Side-chain changes in an antibody Fv against an AsnC/Lrp protein

The target is the transcription regulator AsnC/Lrp ligand binding domain-containing protein from the Asgard group.

Target sequence: MVSVVVLIKAEAGTIWDACKHITEIDGITRADVVTGPYDVIAYAELPSVEDLRRLMKSVHEVEGINRTETCVSI

Starting Fv, with the heavy chain (HC) and light chain (LC) each numbered sequentially: VH: QVQLQQSGPRLVRPSQTLSLTCAISGDSITNNIVYWSWIRQSPSRGLEWLGRTIRNSIWFNDYAVSVKSRITVNPDTSRNQFTLQLNSVTPEDTALYYCARLLKGFRMKLFDYWGQGTLVTVSS VL: QSALTQPASVSGSPGQSITISCTGTSSDVSRYDYRSWYQQHPDKAPKVLLYDVSTRASGVSSRFSGSKSGNTASLTISGLQAEDQADYHCSSRARSNPEVFGGGTKLTVL

Computed backbone of the complex, before any changes:
């Protein structure tokens, strides 16, 4: 199991809808709307690092996502 | 062990609101890896997903397109339960209503616990 | 109208294998590969058999198997037993609704 945190910057006006759609993505266990330099923090549990590519593709397909930064737990 | 216990009236008159409650034991309604869902079943339409709620930073709800204008699913954290409200019912809303827990994970999305079912008749 | 099409009924004799199909051809459903299967005995709630096309839920016999080719998923029950007589429902995601069910299939064990 690989634990991942995704830090997400989203377009203004889309943040809550983006969070809702992020929560629906396979492998995402939780997503929160936050204050600070990012708008959404998403938590994922994946069987392997190879699954990360599919996860990130799904994340970037969500409307309003500007950029992401991904942190893999070691 | 998770159990879902349903309650609510079995007869509702046309144009009124159908209201059902699903009480949860063995899990918390704020469990953030599950959706709390309503599904109904009739001979003519089979199983029909109606809506769901999940606790995230706020409560997120999803409703079936066919009932979106008439449905509300409300969580109640103090009682560890959730309700279905379906407004302006017609005889076509007559069905066996289930609440169910949708467990999600990586490549896993399944209704693993169901309530006992409540047969609701819409008739004058 | 269900976006997932199942045969209304199938039948088989004890010891034989049967297959139930579930086809999602509309673009609303066909873009999703995920399929799950539920068994429902009379007067009881559905019980999950398979998820993610072929993965058996906990406690489900290996007599139940699943596959998918193109838009059609299949549930196969081998070594058919009298207790397998039930309704079987497939499920998927659609673009319009996150959960959709097929119309259901009544399995009769002869």
């Amino acid at each position: 199991m690989v634990s991942v945190v995704v830090l997400i910057k989203a377009e203004a006006g889309t943040i809550w809808d983006a969070c809702k759609h992020i929560t629906e993505i396979d492998g995402i266990t939780r997503a929160d709307v936050v204050t600070g330099p990012y708008d959404v923090i998403a938590y994922a549990e994946l069987p392997s690092v190879e699954d990360l590519r599919r996860l990130m593709k799904s994340v970037h397909e969500v409307e309003g996502i500007n950029r992401t930064e991904t942190c893999v737990s070691i | 062990q998770v159990q879902l216990q349903q309650s609510g009236p079995r007869l509702v008159r046309p144009s009124q609101t159908l209201s059902l409650t699903c009480a949860i034991s063995g899990d918390s309604i704020t469990n953030n890896i599950v959706y709390w869902s309503w599904i109904r079943q009739s001979p003519s339409r089979g199983l029909e997903w109606l809506g769901r709620t999940i606790r995230n930073s706020i409560w997120f709800n999803d409703y079936a397109v066919s009932v979106k204008s008439r449905i509300t699913v409300n969580p109640d954290t103090s009682r560890n339960q959730f309700t279905l409200q379906l407004n302006s019912v017609t005889p076509e809303d007559t069905a066996l209503y289930y609440c169910a827990r949708l467990l999600k994970g990586f490549r896993m999305k399944l209704f693993d616990y169901w309530g006992q079912g409540t047969l609701v008749t819409v008739s004058s | 109208q269900s976006a997932l099409t199942q045969p209304a009924s199938v039948s088989g004799s004890p010891g034989q294998s049967i297959t139930i199909s579930c086809t999602g051809t509309s673009s609303d459903v066909s873009r999703y590969d995920y399929r799950s299967w539920y068994q429902q005995h009379p007067d009881k709630a559905p019980k999950v058999l398979l998820y993610d096309v072929s993965t058996r839920a906990s406690g489900v016999s290996s007599r139940f198997s699943g596959s998918k080719s193109g838009n059609t998923a299949s549930l196969t029950i081998s070594g058919l037993q009298a207790e397998d007589q039930a309704d079987y429902h497939c499920s998927s995601r659609a673009r319009s609704n996150p959960e959709v069910f097929g119309g259901g299939t009544k399995l009769t064990v002869l």

All structures and binding effects described here are computed predictions, not measurements.

The first trial makes the change HC S57Q, at a CDR-H2 serine that rests against target Asp32. The variant is flagged as probably far tighter than the starting design and becomes the parent, the design that subsequent changes build on. HC Gln57 keeps that contact, reaches target Trp16 and hydrogen-bonds to the backbone of target Val33, although HC Asn56 stops packing against target Ala31. The longer amide likely helps by spanning the target's helix and strand.

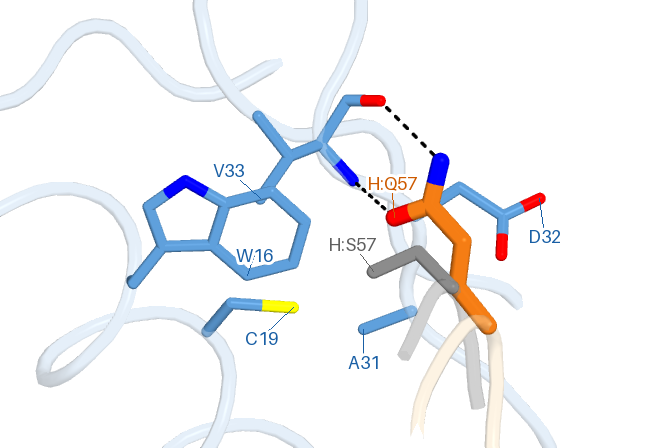
HC S57Q near target Trp16, Asp32 and Val33, with the old side chain gray, the new one orange and target residues blue. In every panel, a dashed line is a polar contact in that particular model; the discussion ignores those that don't recur across predictions.

Trial 2 is HC I58L/R107I. HC Ile58 lies against target Trp16, while HC Arg107 makes a backbone hydrogen bond to target Asp26 and sits near the like-charged target Arg54. If both changes are introduced, the predicted verdict is severe impairment, so the parent stays. The variant cannot be placed reliably on the target, leaving no contacts to show which change is responsible.

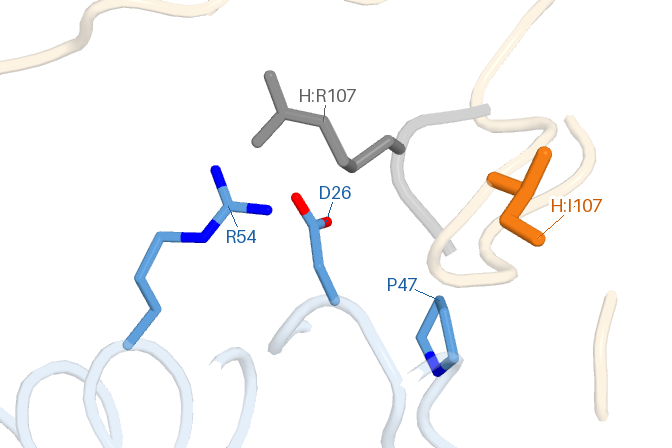
HC R107I with target Asp26, Pro47 and Arg54.

Trial 3, HC Y35N/N61Y, replaces a tyrosine that grazes target Thr23 and Glu24 and an asparagine whose backbone hydrogen-bonds to target Lys20. Seemingly, the variant's modelled affinity is about the same as the parent's, and neither change is kept. HC Asn35 has no stable contact, and HC Lys104 loses its bond to target Ile28. HC Tyr61 preserves the bond to target Lys20, presumably because a main-chain interaction asks little of the side chain.

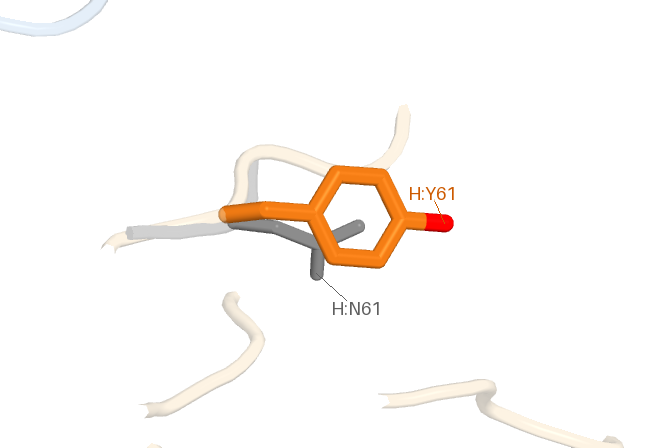
HC N61Y, with no target residue near enough to draw.

In trial 4, HC N32G/N56Q, the first asparagine brushes target Thr29 and the second hydrogen-bonds to the backbone of target Ala31. The pair is predicted to bind more tightly and becomes the parent. HC Gly32 remains peripheral, while HC Gln56 lies against target Thr23 and Arg30 and bonds to the backbone of target Thr29 and Ala31. Extra reach along the strand is a plausible reason, though the glycine may also contribute.

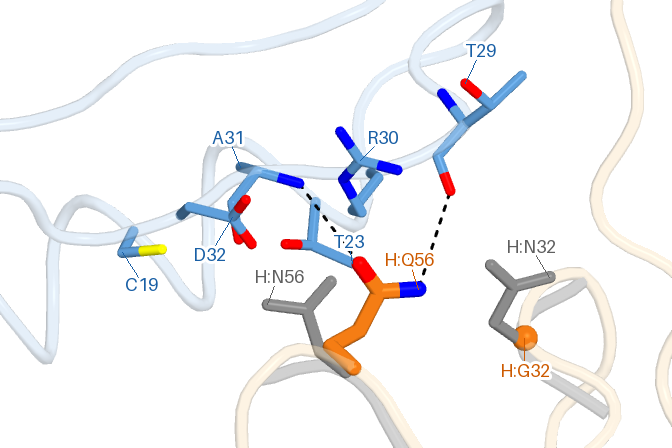
HC N32G/N56Q with target Thr23, Thr29, Arg30 and Ala31.

Trial 5, LC R93K, alters a CDR-L3 arginine that forms a salt bridge with target Glu24. With lysine in place, the expected verdict is essentially no change in binding, and the parent stands. LC Lys93 makes no lasting contact, which suggests that this salt bridge adds little.

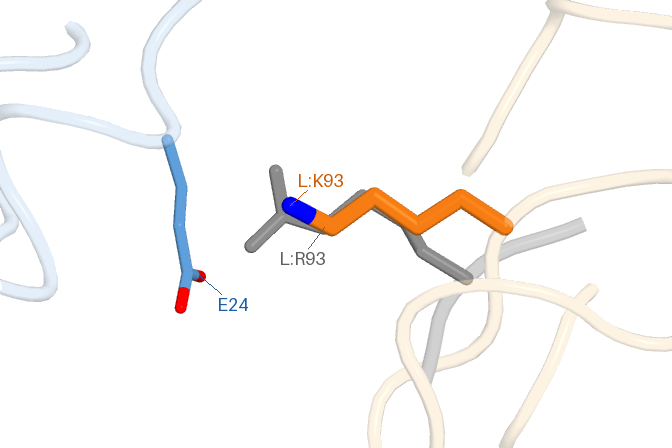
LC R93K with target Glu24.

Trial 6, HC R107G, removes the side chain of the CDR-H3 residue that bonds to target Asp26 and lies near target Arg54. Computed affinity appears about equal to the parent's, so the arginine stays. Glycine keeps the backbone hydrogen bond and ends the pairing of like charges. The main chain seems to be what counts here, although tolerating glycine need not mean tolerating the branched isoleucine of trial 2.

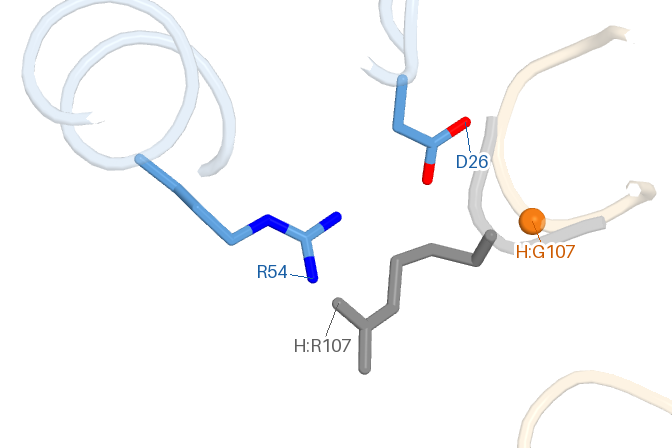
HC R107G with target Asp26 and Arg54.

Trial 7 is HC R52Y/F106I. HC Arg52 forms a salt bridge with target Glu24, and HC Phe106 nestles among target Asp26, Gly27, Leu46, Pro47 and Asp51. The prediction flags this pair as probably far looser than the parent, and it is dropped. No dependable bound structure emerges, so the cause could be the lost ring at HC 106, the added ring at HC 52, or both.

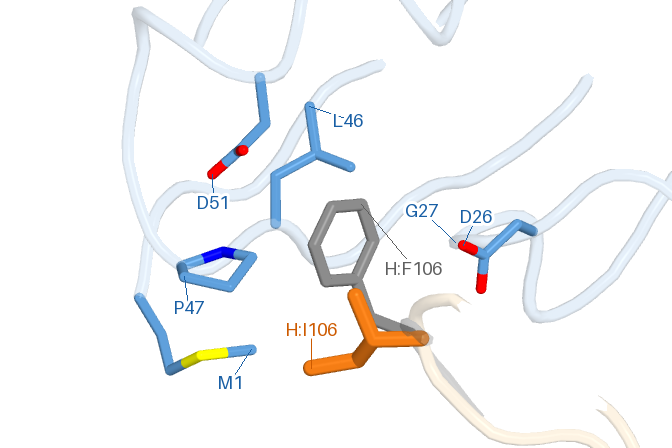
HC F106I laid onto the parent's pose, with target Asp26, Gly27, Leu46, Pro47 and Asp51.

Trial 8, HC K104Y/F106Y, adds a hydroxyl to that same phenylalanine and replaces a lysine that touches target Thr23 and hydrogen-bonds to the backbone of target Thr23 and Ile28. If these changes are made, binding is expected to suffer greatly, and the parent is retained. The variant's position on the target is uncertain. Tyrosine may be a poor substitute for a flexible amine reaching backbone carbonyls, or the hydroxyl at HC 106 may not fit.

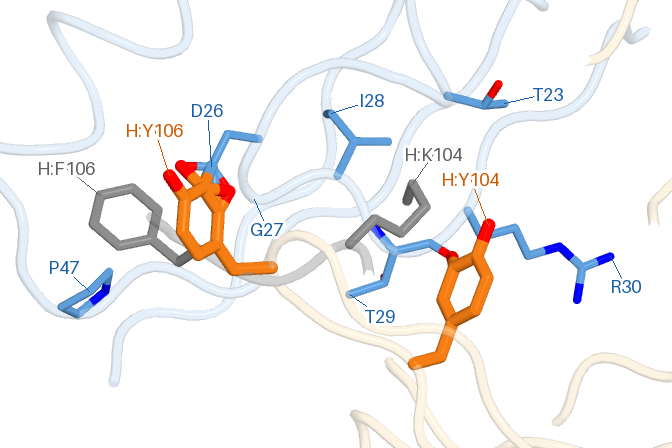
HC K104Y/F106Y with target Thr23, Asp26, Ile28 and Pro47.

Trial 9, HC Q57W/N61Y, exchanges the glutamine contacting target Trp16, Asp32 and Val33, along with the asparagine bonded to target Lys20. Seemingly, predicted affinity is far lower than the parent's, and the variant is set aside. Its contacts cannot be assigned. Since HC N61Y is tolerated in trial 3, suspicion falls on the tryptophan, which may be too bulky, though it is not tested alone.

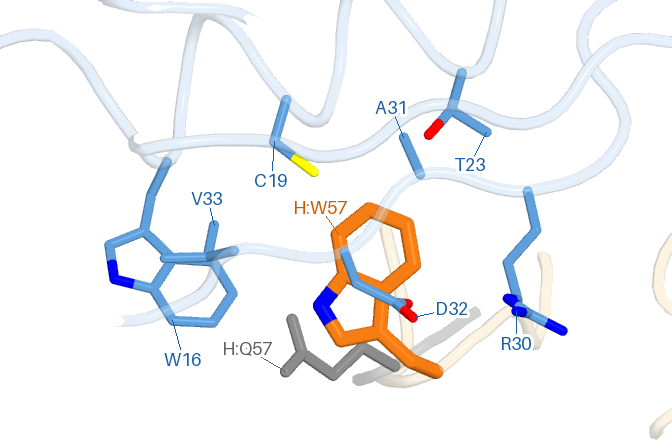
HC Q57W laid onto the parent's pose, with target Trp16, Asp32 and Val33.

Trial 10, HC Y35H, returns to the CDR-H1 tyrosine that skims target Thr23 and Glu24. It is modelled as probably looser than the parent and is not kept. HC His35 has no stable target contact, and HC Gln56 loses its packing with target Arg30 and its bond to target Ala31. The tyrosine may help position that glutamine, which would fit its replacement being tolerated in trial 3, before the glutamine is present.

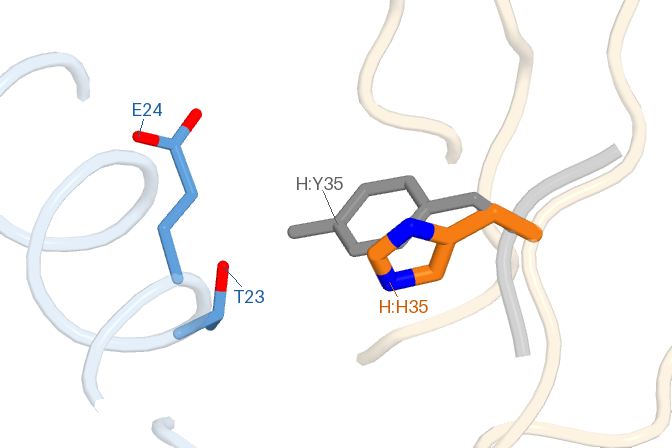
HC Y35H with target Thr23 and Glu24.

Trial 11 is HC Q57K/LC Y34K. The glutamine spans target Trp16, Asp32 and Val33, whereas the CDR-L1 tyrosine has no consistent partner on the target. With both lysines introduced, the computed verdict is a large impairment, and the parent stays. No trustworthy complex is obtained. Lysine may fail to reproduce the amide's hydrogen bonding despite the acidic target Asp32 nearby, but an indirect LC effect is also possible.

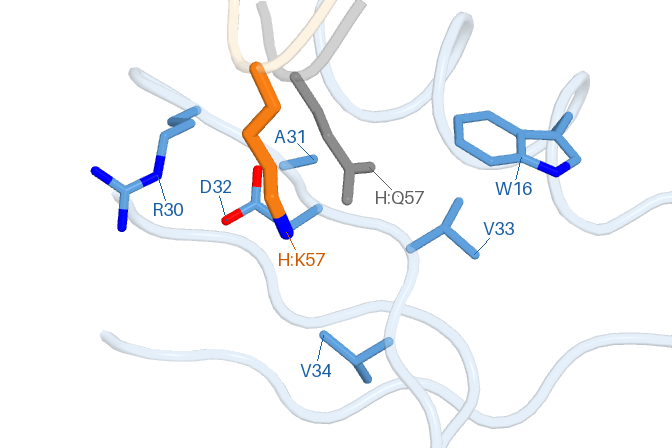
HC Q57K laid onto the parent's pose, with target Trp16, Arg30, Asp32 and Val33.

Trial 12, HC F106M/LC Y34P, changes the ring lying among target Asp26, Gly27, Leu46, Pro47 and Asp51, together with the same outlying tyrosine. Predicted affinity appears lower than the parent's, so neither change carries forward. HC Met106 covers much the same patch and adds a backbone hydrogen bond to target Asp26, but misses target Leu46. The salt bridge from LC Arg93 to target Glu24 also disappears. Methionine may fill the site less fully, or proline may disturb the LC loops.

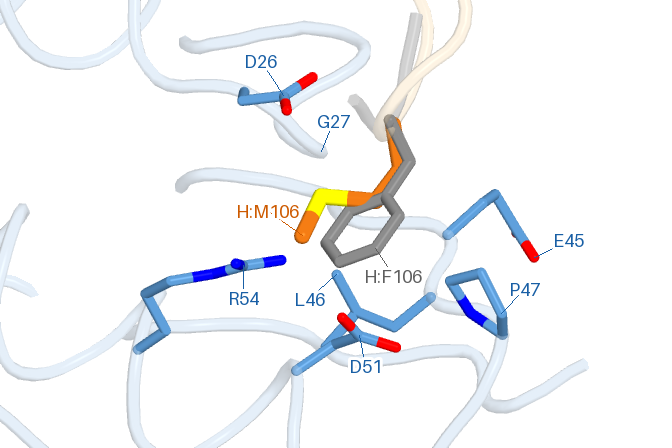
HC F106M with target Asp26, Gly27, Leu46, Pro47 and Asp51.

Trial 13, HC I33R/R52N, replaces an isoleucine with no stable contact in the parent and the arginine paired with target Glu24. The prediction flags it as probably tighter, making it the new parent. HC Arg33 only grazes target Thr29, neither HC Asn52 nor LC Arg93 holds target Glu24, and HC Phe60 gains contact with target Thr23. Closer packing on the helix may outweigh the lost salt bridges, but the contacts explain the gain poorly and neither change can be credited alone.

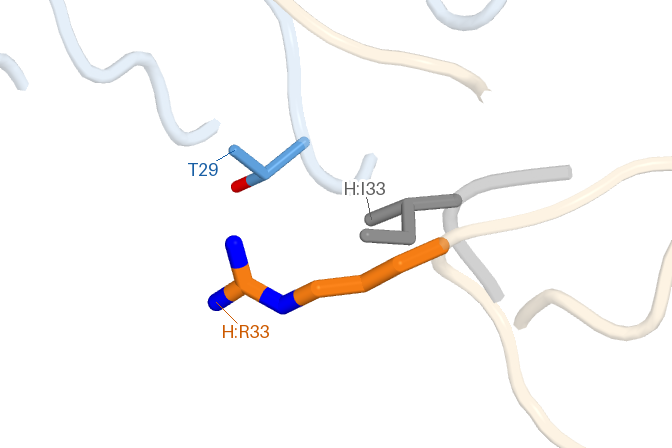
HC I33R with target Thr29.

Trial 14 makes HC F106I by itself, where the ring now meets target Asp26, Leu46, Pro47 and Asp51. If isoleucine is introduced, the predicted verdict is severe impairment, so phenylalanine stays. HC Ile106 touches only target Glu45 and Pro47, while target Thr23 trades packing with HC Phe60 for packing with HC Lys104. A short, branched side chain probably cannot cover what the flat ring does, which could also account for trial 7.

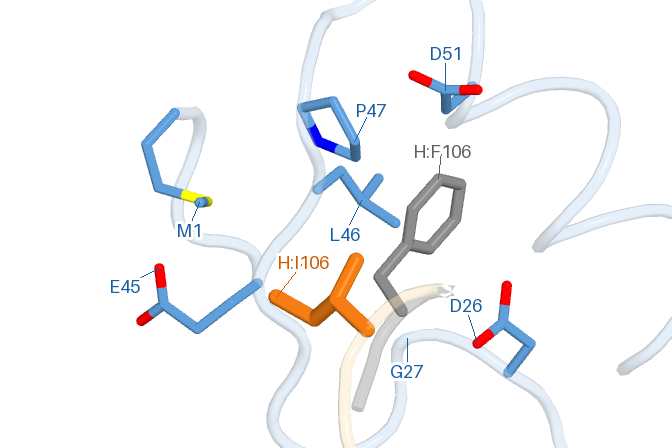
HC F106I with target Asp26, Glu45, Leu46, Pro47 and Asp51.

Trial 15, HC K104S/F106N, puts small polar residues in place of that ring and of the lysine bonded to the backbone of target Thr23 and Ile28. Seemingly, modelled affinity is far lower than the parent's, and the pair is discarded. No binding orientation is well supported. Serine probably lacks the reach and asparagine the nonpolar surface, though their effects cannot be separated.

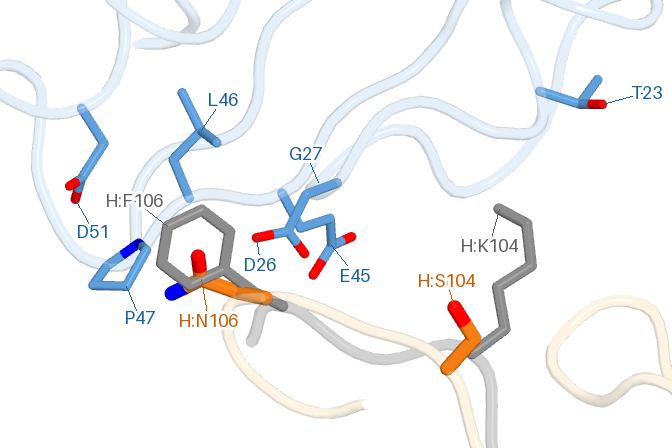
HC K104S/F106N laid onto the parent's pose, with target Thr23, Asp26, Leu46, Pro47 and Asp51.

The best design overall comes from trial 13, carries HC N32G/I33R/R52N/N56Q/S57Q, and is predicted to bind far better than the start.

Final sequence: VH: QVQLQQSGPRLVRPSQTLSLTCAISGDSITNGRVYWSWIRQSPSRGLEWLGNTIRQQIWFNDYAVSVKSRITVNPDTSRNQFTLQLNSVTPEDTALYYCARLLKGFRMKLFDYWGQGTLVTVSS VL: QSALTQPASVSGSPGQSITISCTGTSSDVSRYDYRSWYQQHPDKAPKVLLYDVSTRASGVSSRFSGSKSGNTASLTISGLQAEDQADYHCSSRARSNPEVFGGGTKLTVL

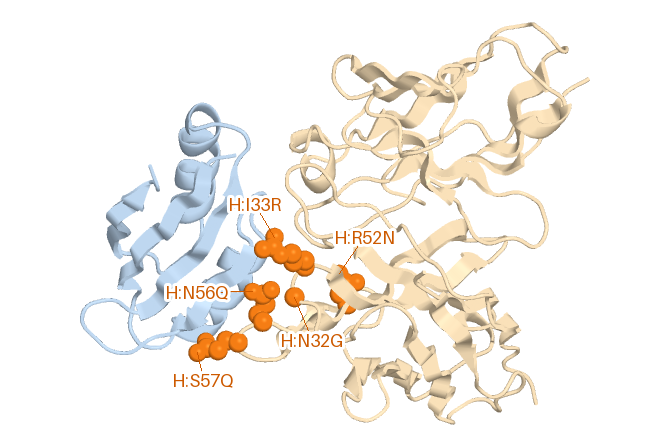
The whole final complex, with the target pale blue, the binder pale orange and side chains that differ from the start as orange spheres.

The predictions favor a binder that holds this target through CDR-H2 and CDR-H3. In CDR-H2 they favor long, neutral amides against the target strand from Thr29 to Val33, most clearly HC Gln57 and probably HC Gln56. Beside them, nonpolar HC Ile58 and Phe60 cover the target helix from Trp16 to Thr23, though neither is tested alone. In CDR-H3 they favor the flat ring of HC Phe106 against target Leu46 and Pro47 and, on evidence from paired changes only, the long hydrogen-bond donor HC Lys104.

HC 61 and 107 bond through their backbones and allow some variation, while salt bridges to target Glu24 appear dispensable. The predictions argue against isoleucine at HC 106 and histidine in place of HC Tyr35. With less certainty about the cause, they also disfavor the other replacements tried at HC 104 and 106, bulk or positive charge at HC 57, and the pair HC I58L/R107I.